Refining an antibody Fv against ribosomal protein L29

The starting design was an antibody Fv with no well-defined way of sitting on its target, the 50S ribosomal protein L29 from Planctomycetota. The structures and effects described here came from a structural model and remain unverified predictions.

Target sequence: MSIQNNHELAVTRKKLRLLEERVATLKGQSAADPHVRALTLRSLKSLVNQLREEIARYTAGMGARSTG

Starting design: VH: EVQLVQSGRGLVRPGGSLRLSCAASGFLLMAFPLSWVRQGPGMGLEWVSTIFPNPNKTYYVDSVKGRFTISRDNSKDTLFLHMTSLRAEDTAVYYCAKNNDIDGGLYSADSWGQGTLVTVSS VL: DIVMTQSPSTLSASVGDRVTITCRASQSISSYLAWYQQKPGKAPKLLMYKASNLYTGVPSRFSGSGSGTEFTLTISSLQTDDFATYYCQKLTPLKLTFGPGTKVEIK

In silico complex, binder last:
């Protein structure tokens, strides 16, 4: 999914902050199954990277093509 | 407050298909495991499927493998169960649930939708 | 696959009774078990997680114990609100299997 406007940018930035908070929470917990925790963290990190790429693509388009 | 609001009831003939939806609010759906649990008339709870934050990690009870697909749309905070090749024994109330990842690997279901009745007529 | 069983399947009790429900796993699941309460026509509610931890908002008359293959849910003094069906669930991935349920009925 790509960001189409500034409203979607704001929603995506909020989702990114919530994901980063979730990652920090899981890192701070004891691990009943360290292998499952590692897989979960890897999955959340992949989602974080995906949202960061979407934000970067949108904001780069604004800086390169938008004069506003 | 976490809420899960499910699609309305479905009536389908054997061999038919149906897609159930479950809309989430009050939490970031993409950050948690999510499950479907069903209950046949007069029966106990049966775990059906779980999707983890990585969409390539999906798991199913054996009786639905190859027929049911769990998926989610993170942009709409919505969970789906796509059911095909439906049989009379699939008749049940289907609940969606948010799993709480307690202690980094324990998946209790701490929030539940209201349930969707699926009737496969025979 | 790990099979979950519960006993008894049905239990008749009076208000004020101490009620104990048993869940057994076919192989050790350590302490990785949840308990749920369900009333007719309603979604289940989480009661206990990790065998003995009380979920937020659940009355203290509920308690859980056990590890390995045998687990118990205890209601110290049964209330009218507690007549329901109780399910245990294995919390370990990748199959989050439920027990068959224990119905607690008014005597």
């Amino acid at each position: 999914m790509s960001i189409q406007n500034n409203h979607e940018l704001a929603v995506t930035r909020k989702k990114l902050r919530l994901l980063e908070e979730r990652v920090a929470t899981l890192k701070g917990q004891s691990a009943a199954d360290p292998h499952v925790r590692a897989l979960t963290l890897r999955s959340l990190k992949s989602l974080v990277n995906q949202l960061r790429e979407e934000i970067a693509r949108y904001t780069a388009g604004m800086g390169a093509r938008s004069t506003g | 407050e976490v809420q899960l609001v499910q699609s309305g009831r479905g009536l389908v003939r054997p061999g038919g298909s149906l897609r159930l939806s479950c809309a989430a609010s009050g939490f970031l759906l993409m950050a948690f495991p999510l499950s479907w649990v069903r209950q046949g008339p007069g029966m106990g709870l049966e775990w059906v499927s779980t999707i983890f934050p990585n969409p390539n990690k999906t798991y199913y009870v054996d009786s639905v493998k190859g027929r049911f697909t769990i998926s989610r749309d993170n942009s709409k905070d919505t969970l789906f169960l796509h059911m095909t090749s439906l049989r009379a024994e699939d008749t049940a109330v289907y609940y969606c649930a948010k799993n709480n990842d307690i202690d980094g690997g324990l998946y209790s279901a701490d929030s539940w939708g209201q349930g969707t009745l699926v009737t496969v007529s025979s | 696959d790990i099979v979950m069983t519960q006993s008894p399947s049905t239990l008749s009790a009076s208000v004020g009774d101490r009620v104990t429900i048993t869940c057994r796993a076919s192989q050790s699941i350590s302490s990785y078990l949840a308990w749920y309460q369900q009333k007719p026509g309603k979604a289940p509610k989480l009661l206990m997680y990790k065998a003995s931890n009380l979920y937020t908002g659940v009355p203290s008359r509920f308690s859980g114990s056990g590890s390995g293959t045998e687990f118990t849910l205890t209601i110290s003094s049964l209330q009218t609100d507690d007549f329901a069906t109780y399910y245990c669930q294995k919390l370990t991935p990748l199959k989050l299997t439920f027990g068959p349920g224990t119905k607690v009925e008014i005597k």

Residues are numbered sequentially along each chain, with VH and VL marking the binder's two chains. Each trial was compared with the baseline, the best design up to that point.

In the first trial, once VH D101->K was introduced, the Fv became a weaker predicted binder. This reversed a charge in CDR-H3, but neither version settled into a reliable pose, so no particular contact could be blamed.

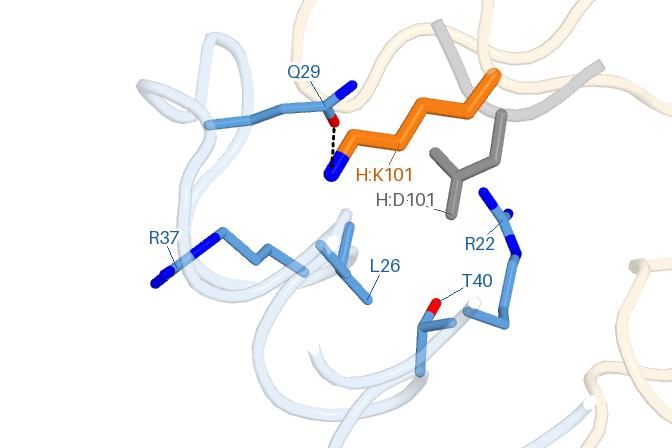
VH D101->K near target R22, L26, Q29, R37 and T40, with the old side chain gray, the new one orange and target residues blue. Only one of the repeated predictions is pictured each time, with dashes for its possible hydrogen bonds; a bond that most other predictions lack is treated as absent in the text.

After VH N54->H, the binder was predicted to hold the target about as tightly as the baseline did. Exchanging an amide for an imidazole in CDR-H2 left the placement uncertain, and the replacement was not kept.

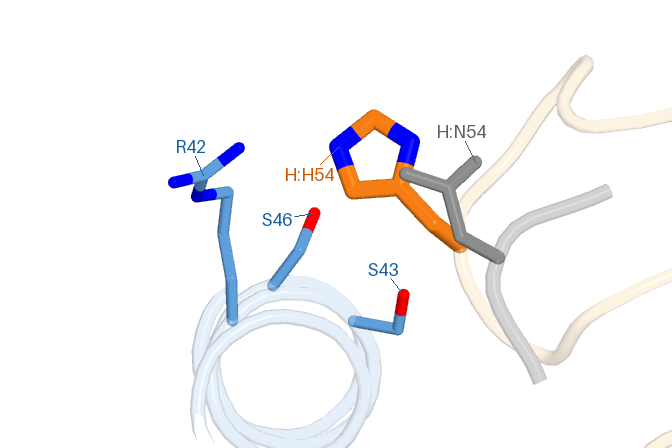
VH N54->H with target R42, S43 and S46.

The computed affinity of the VH M30->L/F32->L/P53->S and VL Y32->I variant came out behind the baseline. It removed two aromatic rings and a proline across CDR-H1, H2 and L1. With the pose still unresolved, the loss could not be traced to any one of them.

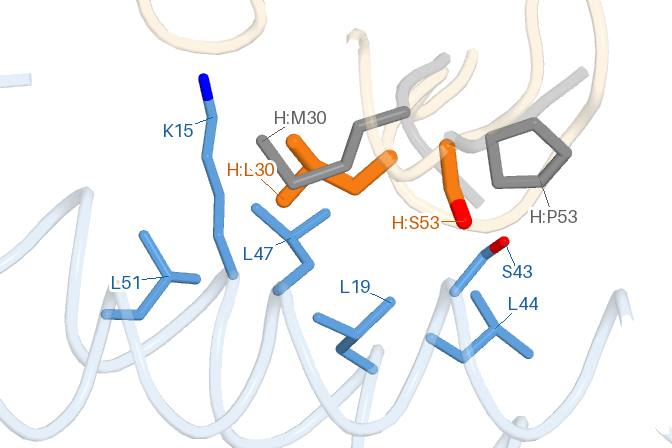
VH M30->L/P53->S with target K15, L19, S43, L44, L47 and L51.

With VH L28->I, the Fv became a weaker binder in the model. This CDR-H1 side chain stayed hydrophobic but now branched closer to the backbone. Shape may have mattered, though there was no dependable interface in which to check.

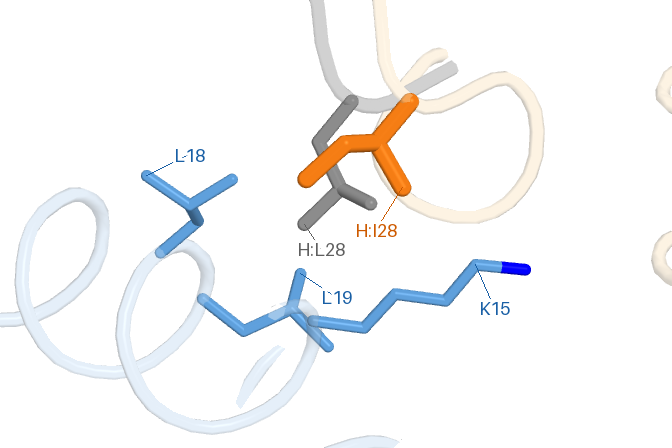
VH L28->I with target K15, L18 and L19.

After VH F32->P, the predicted hold was looser than the baseline's. Proline removed an aromatic ring and constrained the CDR-H1 backbone, and either could have been costly. The pose remained uncertain, and the starting design was still the baseline.

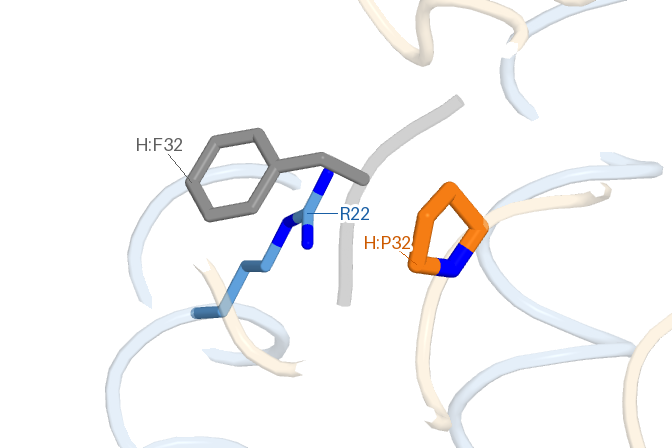
VH F32->P with target R22.

The predicted affinity of VH D101->E came out ahead, and this variant became the baseline. Where the aspartate design had lacked a clear pose, the glutamate lay against target L26 and T40 and hydrogen-bonded to T40. Since lysine had done worse here, length alone seemed insufficient; I would infer that the site suited a negative charge with a little more reach.

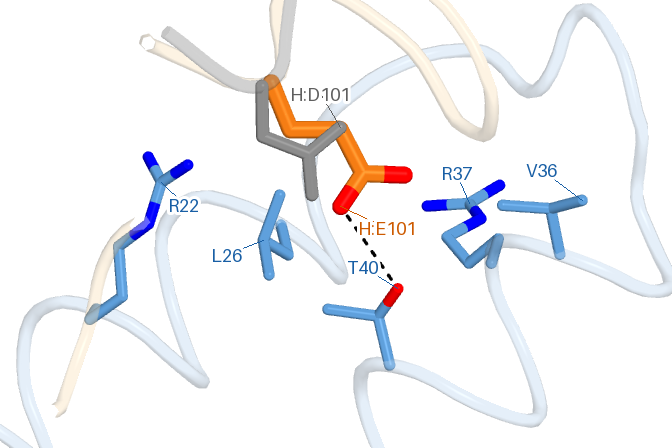
VH D101->E with target R22, L26, V36, R37 and T40.

Once VH P33->H/N56->D was introduced, the Fv became a much tighter predicted binder, and both replacements were carried forward. In CDR-H1, P33 had made no lasting contact, whereas H33 rested on target T40 and hydrogen-bonded to it. VH E101 gave up its own contacts with T40, while VH M30, F52 and D103 gained packing against target K15, L39 and A32, respectively. Position 56 in CDR-H2 had no persistent contact either way. The histidine looked the likelier contributor, but the two were never tested apart.

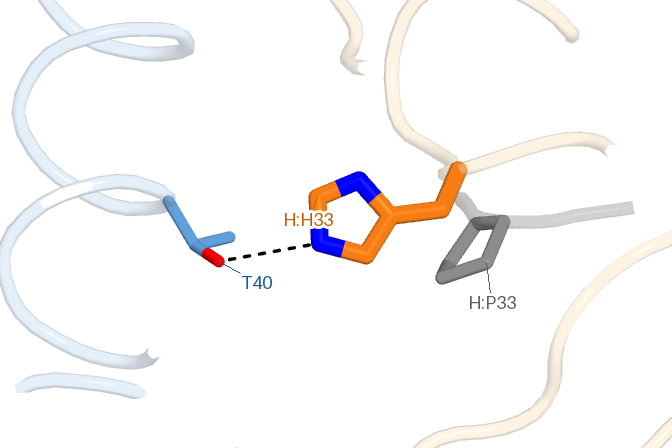
VH P33->H with target T40.

After VH H33->R/Y107->F, the modelled hold was far looser than the baseline's, and the pair was dropped. H33 and the CDR-H3 residue Y107 had both hydrogen-bonded to the T40 hydroxyl on a target helix. The long arginine only grazed target V36 and T40, and phenylalanine, lacking tyrosine's hydroxyl, kept no regular contact. VH N54 also came off target L47. Losing both bonds to T40 was a plausible cause, though their shares were unknown.

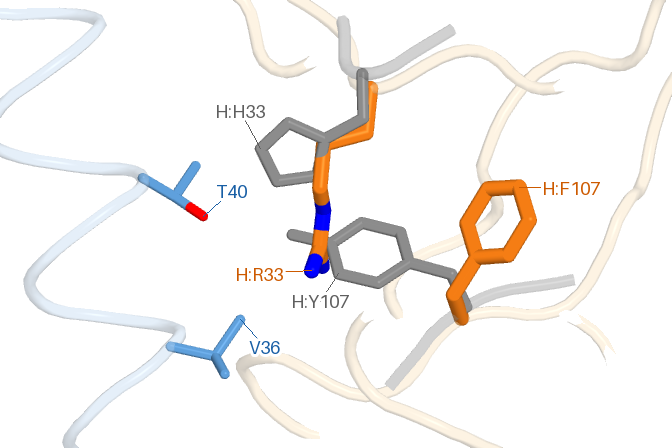
VH Y107->F/H33->R with target V36 and T40.

The computed affinity of VH M30->F/P55->Y fell far behind the baseline. M30 had lain across target K15, L19, L47 and L51, bridging two helical stretches; phenylalanine kept the first three but missed L51. In CDR-H2, Y55 reached target S46, where proline had made no consistent contact. New backbone hydrogen bonds also ran from VH P53 to target S43 and from VH G104 to target Q29 and S30. A rigid ring may have fitted the leucine patch less well than flexible methionine, but the contacts did not explain so large a loss.

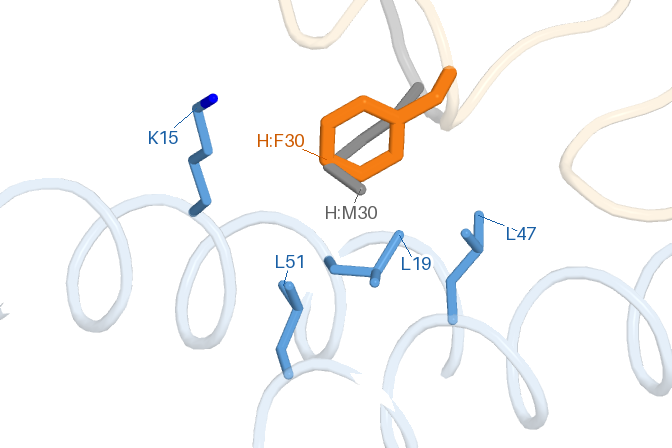
VH M30->F with target K15, L19, L47 and L51.

With VH P53->H/G104->A, the Fv became a much weaker predicted binder. P53 had rested on target L44, and histidine spread onto T40 and S43 as well. G104, in CDR-H3, had formed backbone-to-backbone hydrogen bonds with A32 and D33 in the target's loop. Alanine kept the A32 bond, lost the D33 bond, bonded through its backbone to Q29 and packed against A31 and R37. VH M30 also left target K15, and VH N54 lost its hydrogen bond to target S46. Extra bulk at either position may have displaced neighbouring contacts.

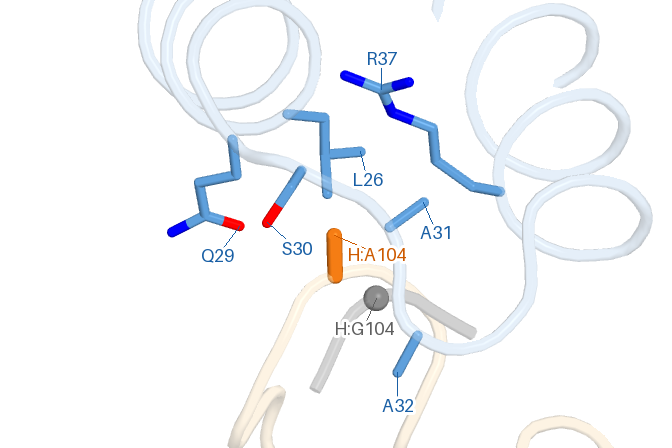
VH G104->A with target L26, Q29, S30, A31, A32 and R37.

After VH L28->K/N54->Q/G104->N and VL P93->A, the binder was expected to hold far more loosely than the baseline. VH L28 had covered target K15, L18 and L19, whereas lysine merely brushed K15, bringing like charges together. VH Q54 preserved the hydrogen bonds to target S43 and S46 but packed on those serines instead of L47, which VH M30 also lost. In CDR-L3, VL A93 traded proline's packing on target D33 and V36 for a backbone hydrogen bond to D33. VH N104 kept glycine's bonds and added contacts with target L26, Q29, S30, A31 and R37. These polar gains apparently could not repay the lost hydrophobic packing, although no replacement was isolated.

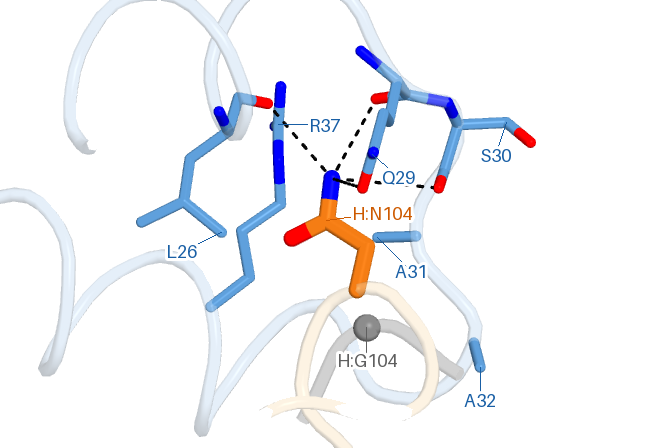
VH G104->N with target L26, Q29, S30, A31, A32 and R37.

The predicted affinity of VH E101->T/G104->S with VL Y32->N/L94->T came out well behind, by a large margin. In the baseline, VH E101 formed a salt bridge with target R22, which neutral threonine reduced to a hydrogen bond. VH S104 packed on target A31 and A32 and bonded to the S30 and A32 backbone, but glycine's backbone pairing was gone. VL N32, in CDR-L1, lost tyrosine's packing on target A32, and VL T94 lost leucine's faint touch on V36. The bond from VH H33 to target T40 also disappeared, as did packing by VH N54 and D103. New packing by VH I102 and Y107 evidently did not offset these scattered losses.

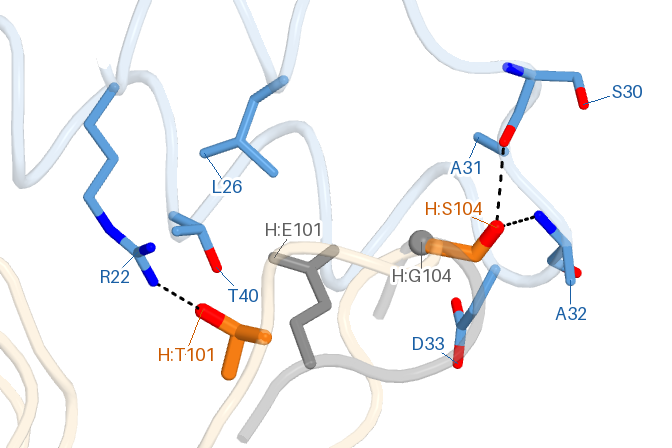
VH G104->S/E101->T with target R22, L26, S30, A31, A32, D33 and T40.

Once VL T92->V was introduced, the Fv became a weaker binder by prediction. The CDR-L3 threonine had no sustained contact, and valine only skimmed target D33. Around it, VH G104 lost its backbone bond to D33 and VH D103 left target A32, while packing on target V36 passed from VL P93 to VL L94 and VH Y107. The cost therefore seemed indirect, perhaps a shift in how the target's loop was held in this baseline.

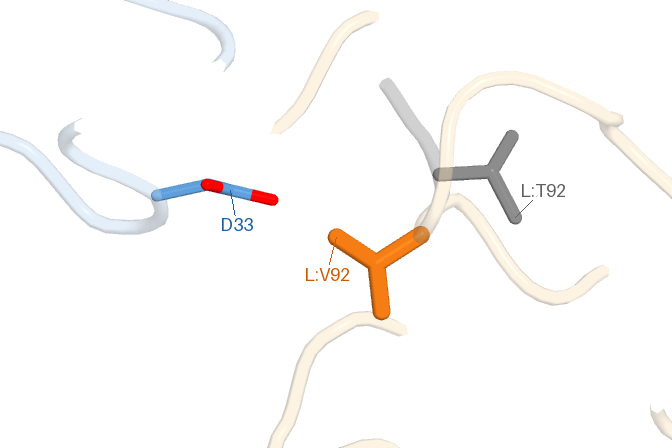
VL T92->V with target D33, the old binder laid onto the new pose.

After VH K57->N, the modelled hold was about as tight as the baseline's. The CDR-H2 lysine had only glanced off target L39, and asparagine made no lasting contact, so little seemed to be at stake. The baseline stayed as it was.

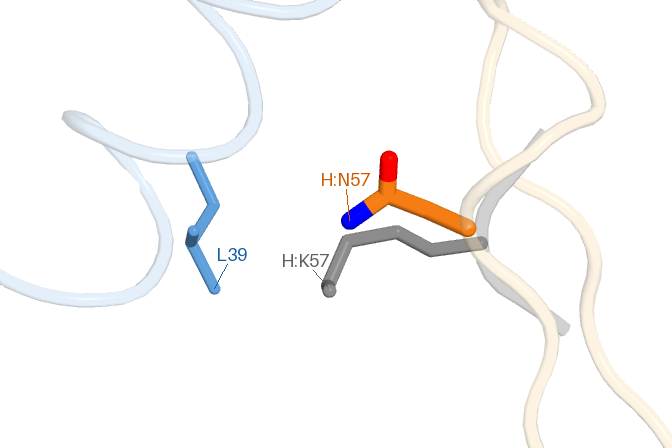
VH K57->N with target L39.

The computed affinity of VH A31->R came out far behind. The backbone of this CDR-H1 alanine had hydrogen-bonded to target R22, but with arginine the Fv no longer had a trustworthy pose. A bulky, positive side chain so near R22 probably brought crowding, repulsion or both.

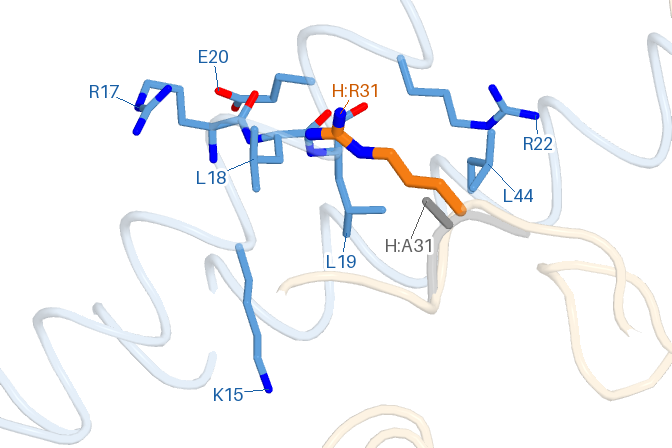
VH A31->R, laid onto the earlier design's pose, with target K15, R17, L18, L19, E20, R22 and L44.

With VH F32->Y/L34->M/K57->N/N100->Y, the Fv became a tighter predicted binder, and all four entered the baseline. Y32 lay against target R22 as phenylalanine had, an aromatic face being a good partner for arginine. M34, N57 and Y100 made no persistent contact with the target. Elsewhere, VH G104 gained backbone hydrogen bonds to target Q29 and S30, while VH D103 left target A32. Subtle reshaping of the binder's loops may have helped, but the contacts did not single out a cause, and K57->N alone had been neutral.

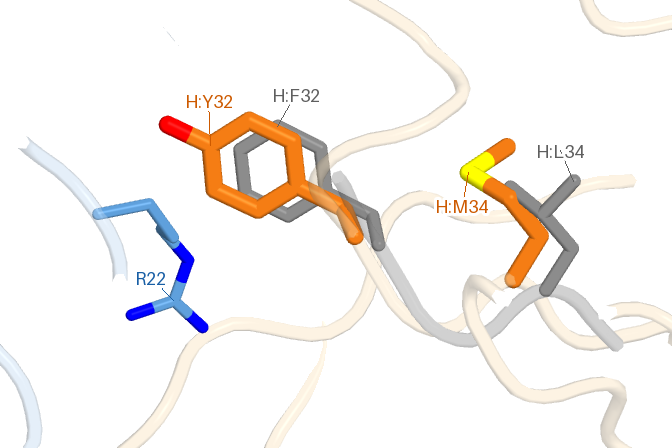
VH F32->Y/L34->M with target R22.

After VL T92->V was tried on this new baseline, the predicted hold was about unchanged, and threonine was retained. Neither side chain engaged the target consistently. The earlier penalty thus appeared to depend on the surrounding design.

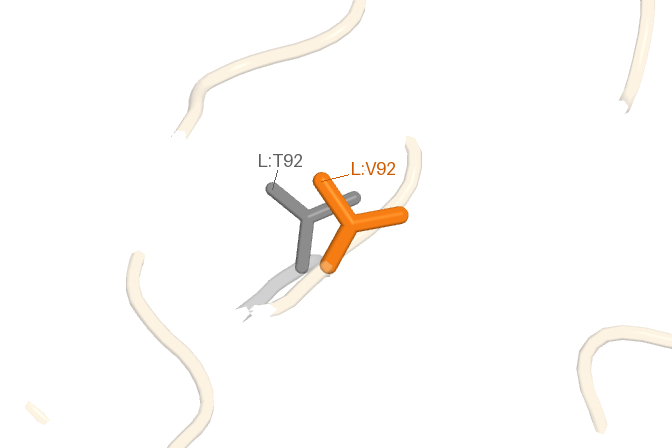
VL T92->V, with no target residue close enough to be drawn.

The best design overall carried VH F32->Y/P33->H/L34->M/N56->D/K57->N/N100->Y/D101->E, with VL unchanged. It had a confidently modelled interface and was predicted to bind far better than the start.

Final design: VH: EVQLVQSGRGLVRPGGSLRLSCAASGFLLMAYHMSWVRQGPGMGLEWVSTIFPNPDNTYYVDSVKGRFTISRDNSKDTLFLHMTSLRAEDTAVYYCAKNYEIDGGLYSADSWGQGTLVTVSS VL: DIVMTQSPSTLSASVGDRVTITCRASQSISSYLAWYQQKPGKAPKLLMYKASNLYTGVPSRFSGSGSGTEFTLTISSLQTDDFATYYCQKLTPLKLTFGPGTKVEIK

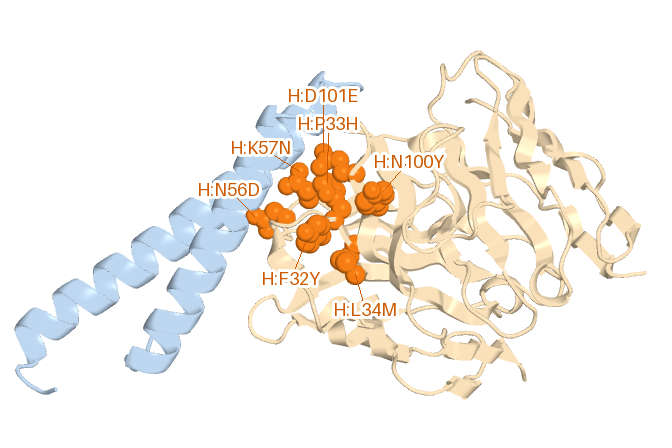
The whole final complex, with the target pale blue, the binder pale orange and side chains that differ from the start as orange spheres.

On the target's helices, the predictions favored hydrophobic cover for K15, L18, L19, L44 and L47, supplied by VH L28, M30 and P53, with VH F52 over L39, T40 and S43. Target R22 was best served by a glutamate at VH 101, an aromatic ring at VH 32 and the backbone of a small residue at VH 31. Target T40 suited hydrogen-bonding rings, VH H33 and Y107, while VH N54 provided polar partners for target S43 and S46.

For the target's loop from Q29 to D33, the predictions favored glycine at VH 104, pairing backbone to backbone, flanked by VH L106 and VL Y32 on target A32 and VL P93 on target D33 and V36. They argued against positive charge at VH 31 or 101 and proline at VH 32. Less certainly, because these changes came in groups, they disfavored any side chain at VH 104, a ring at VH 30 and removal of the hydrogen bonds to target T40. Additional contacts were no guarantee of tighter predicted binding when established ones were lost along the way.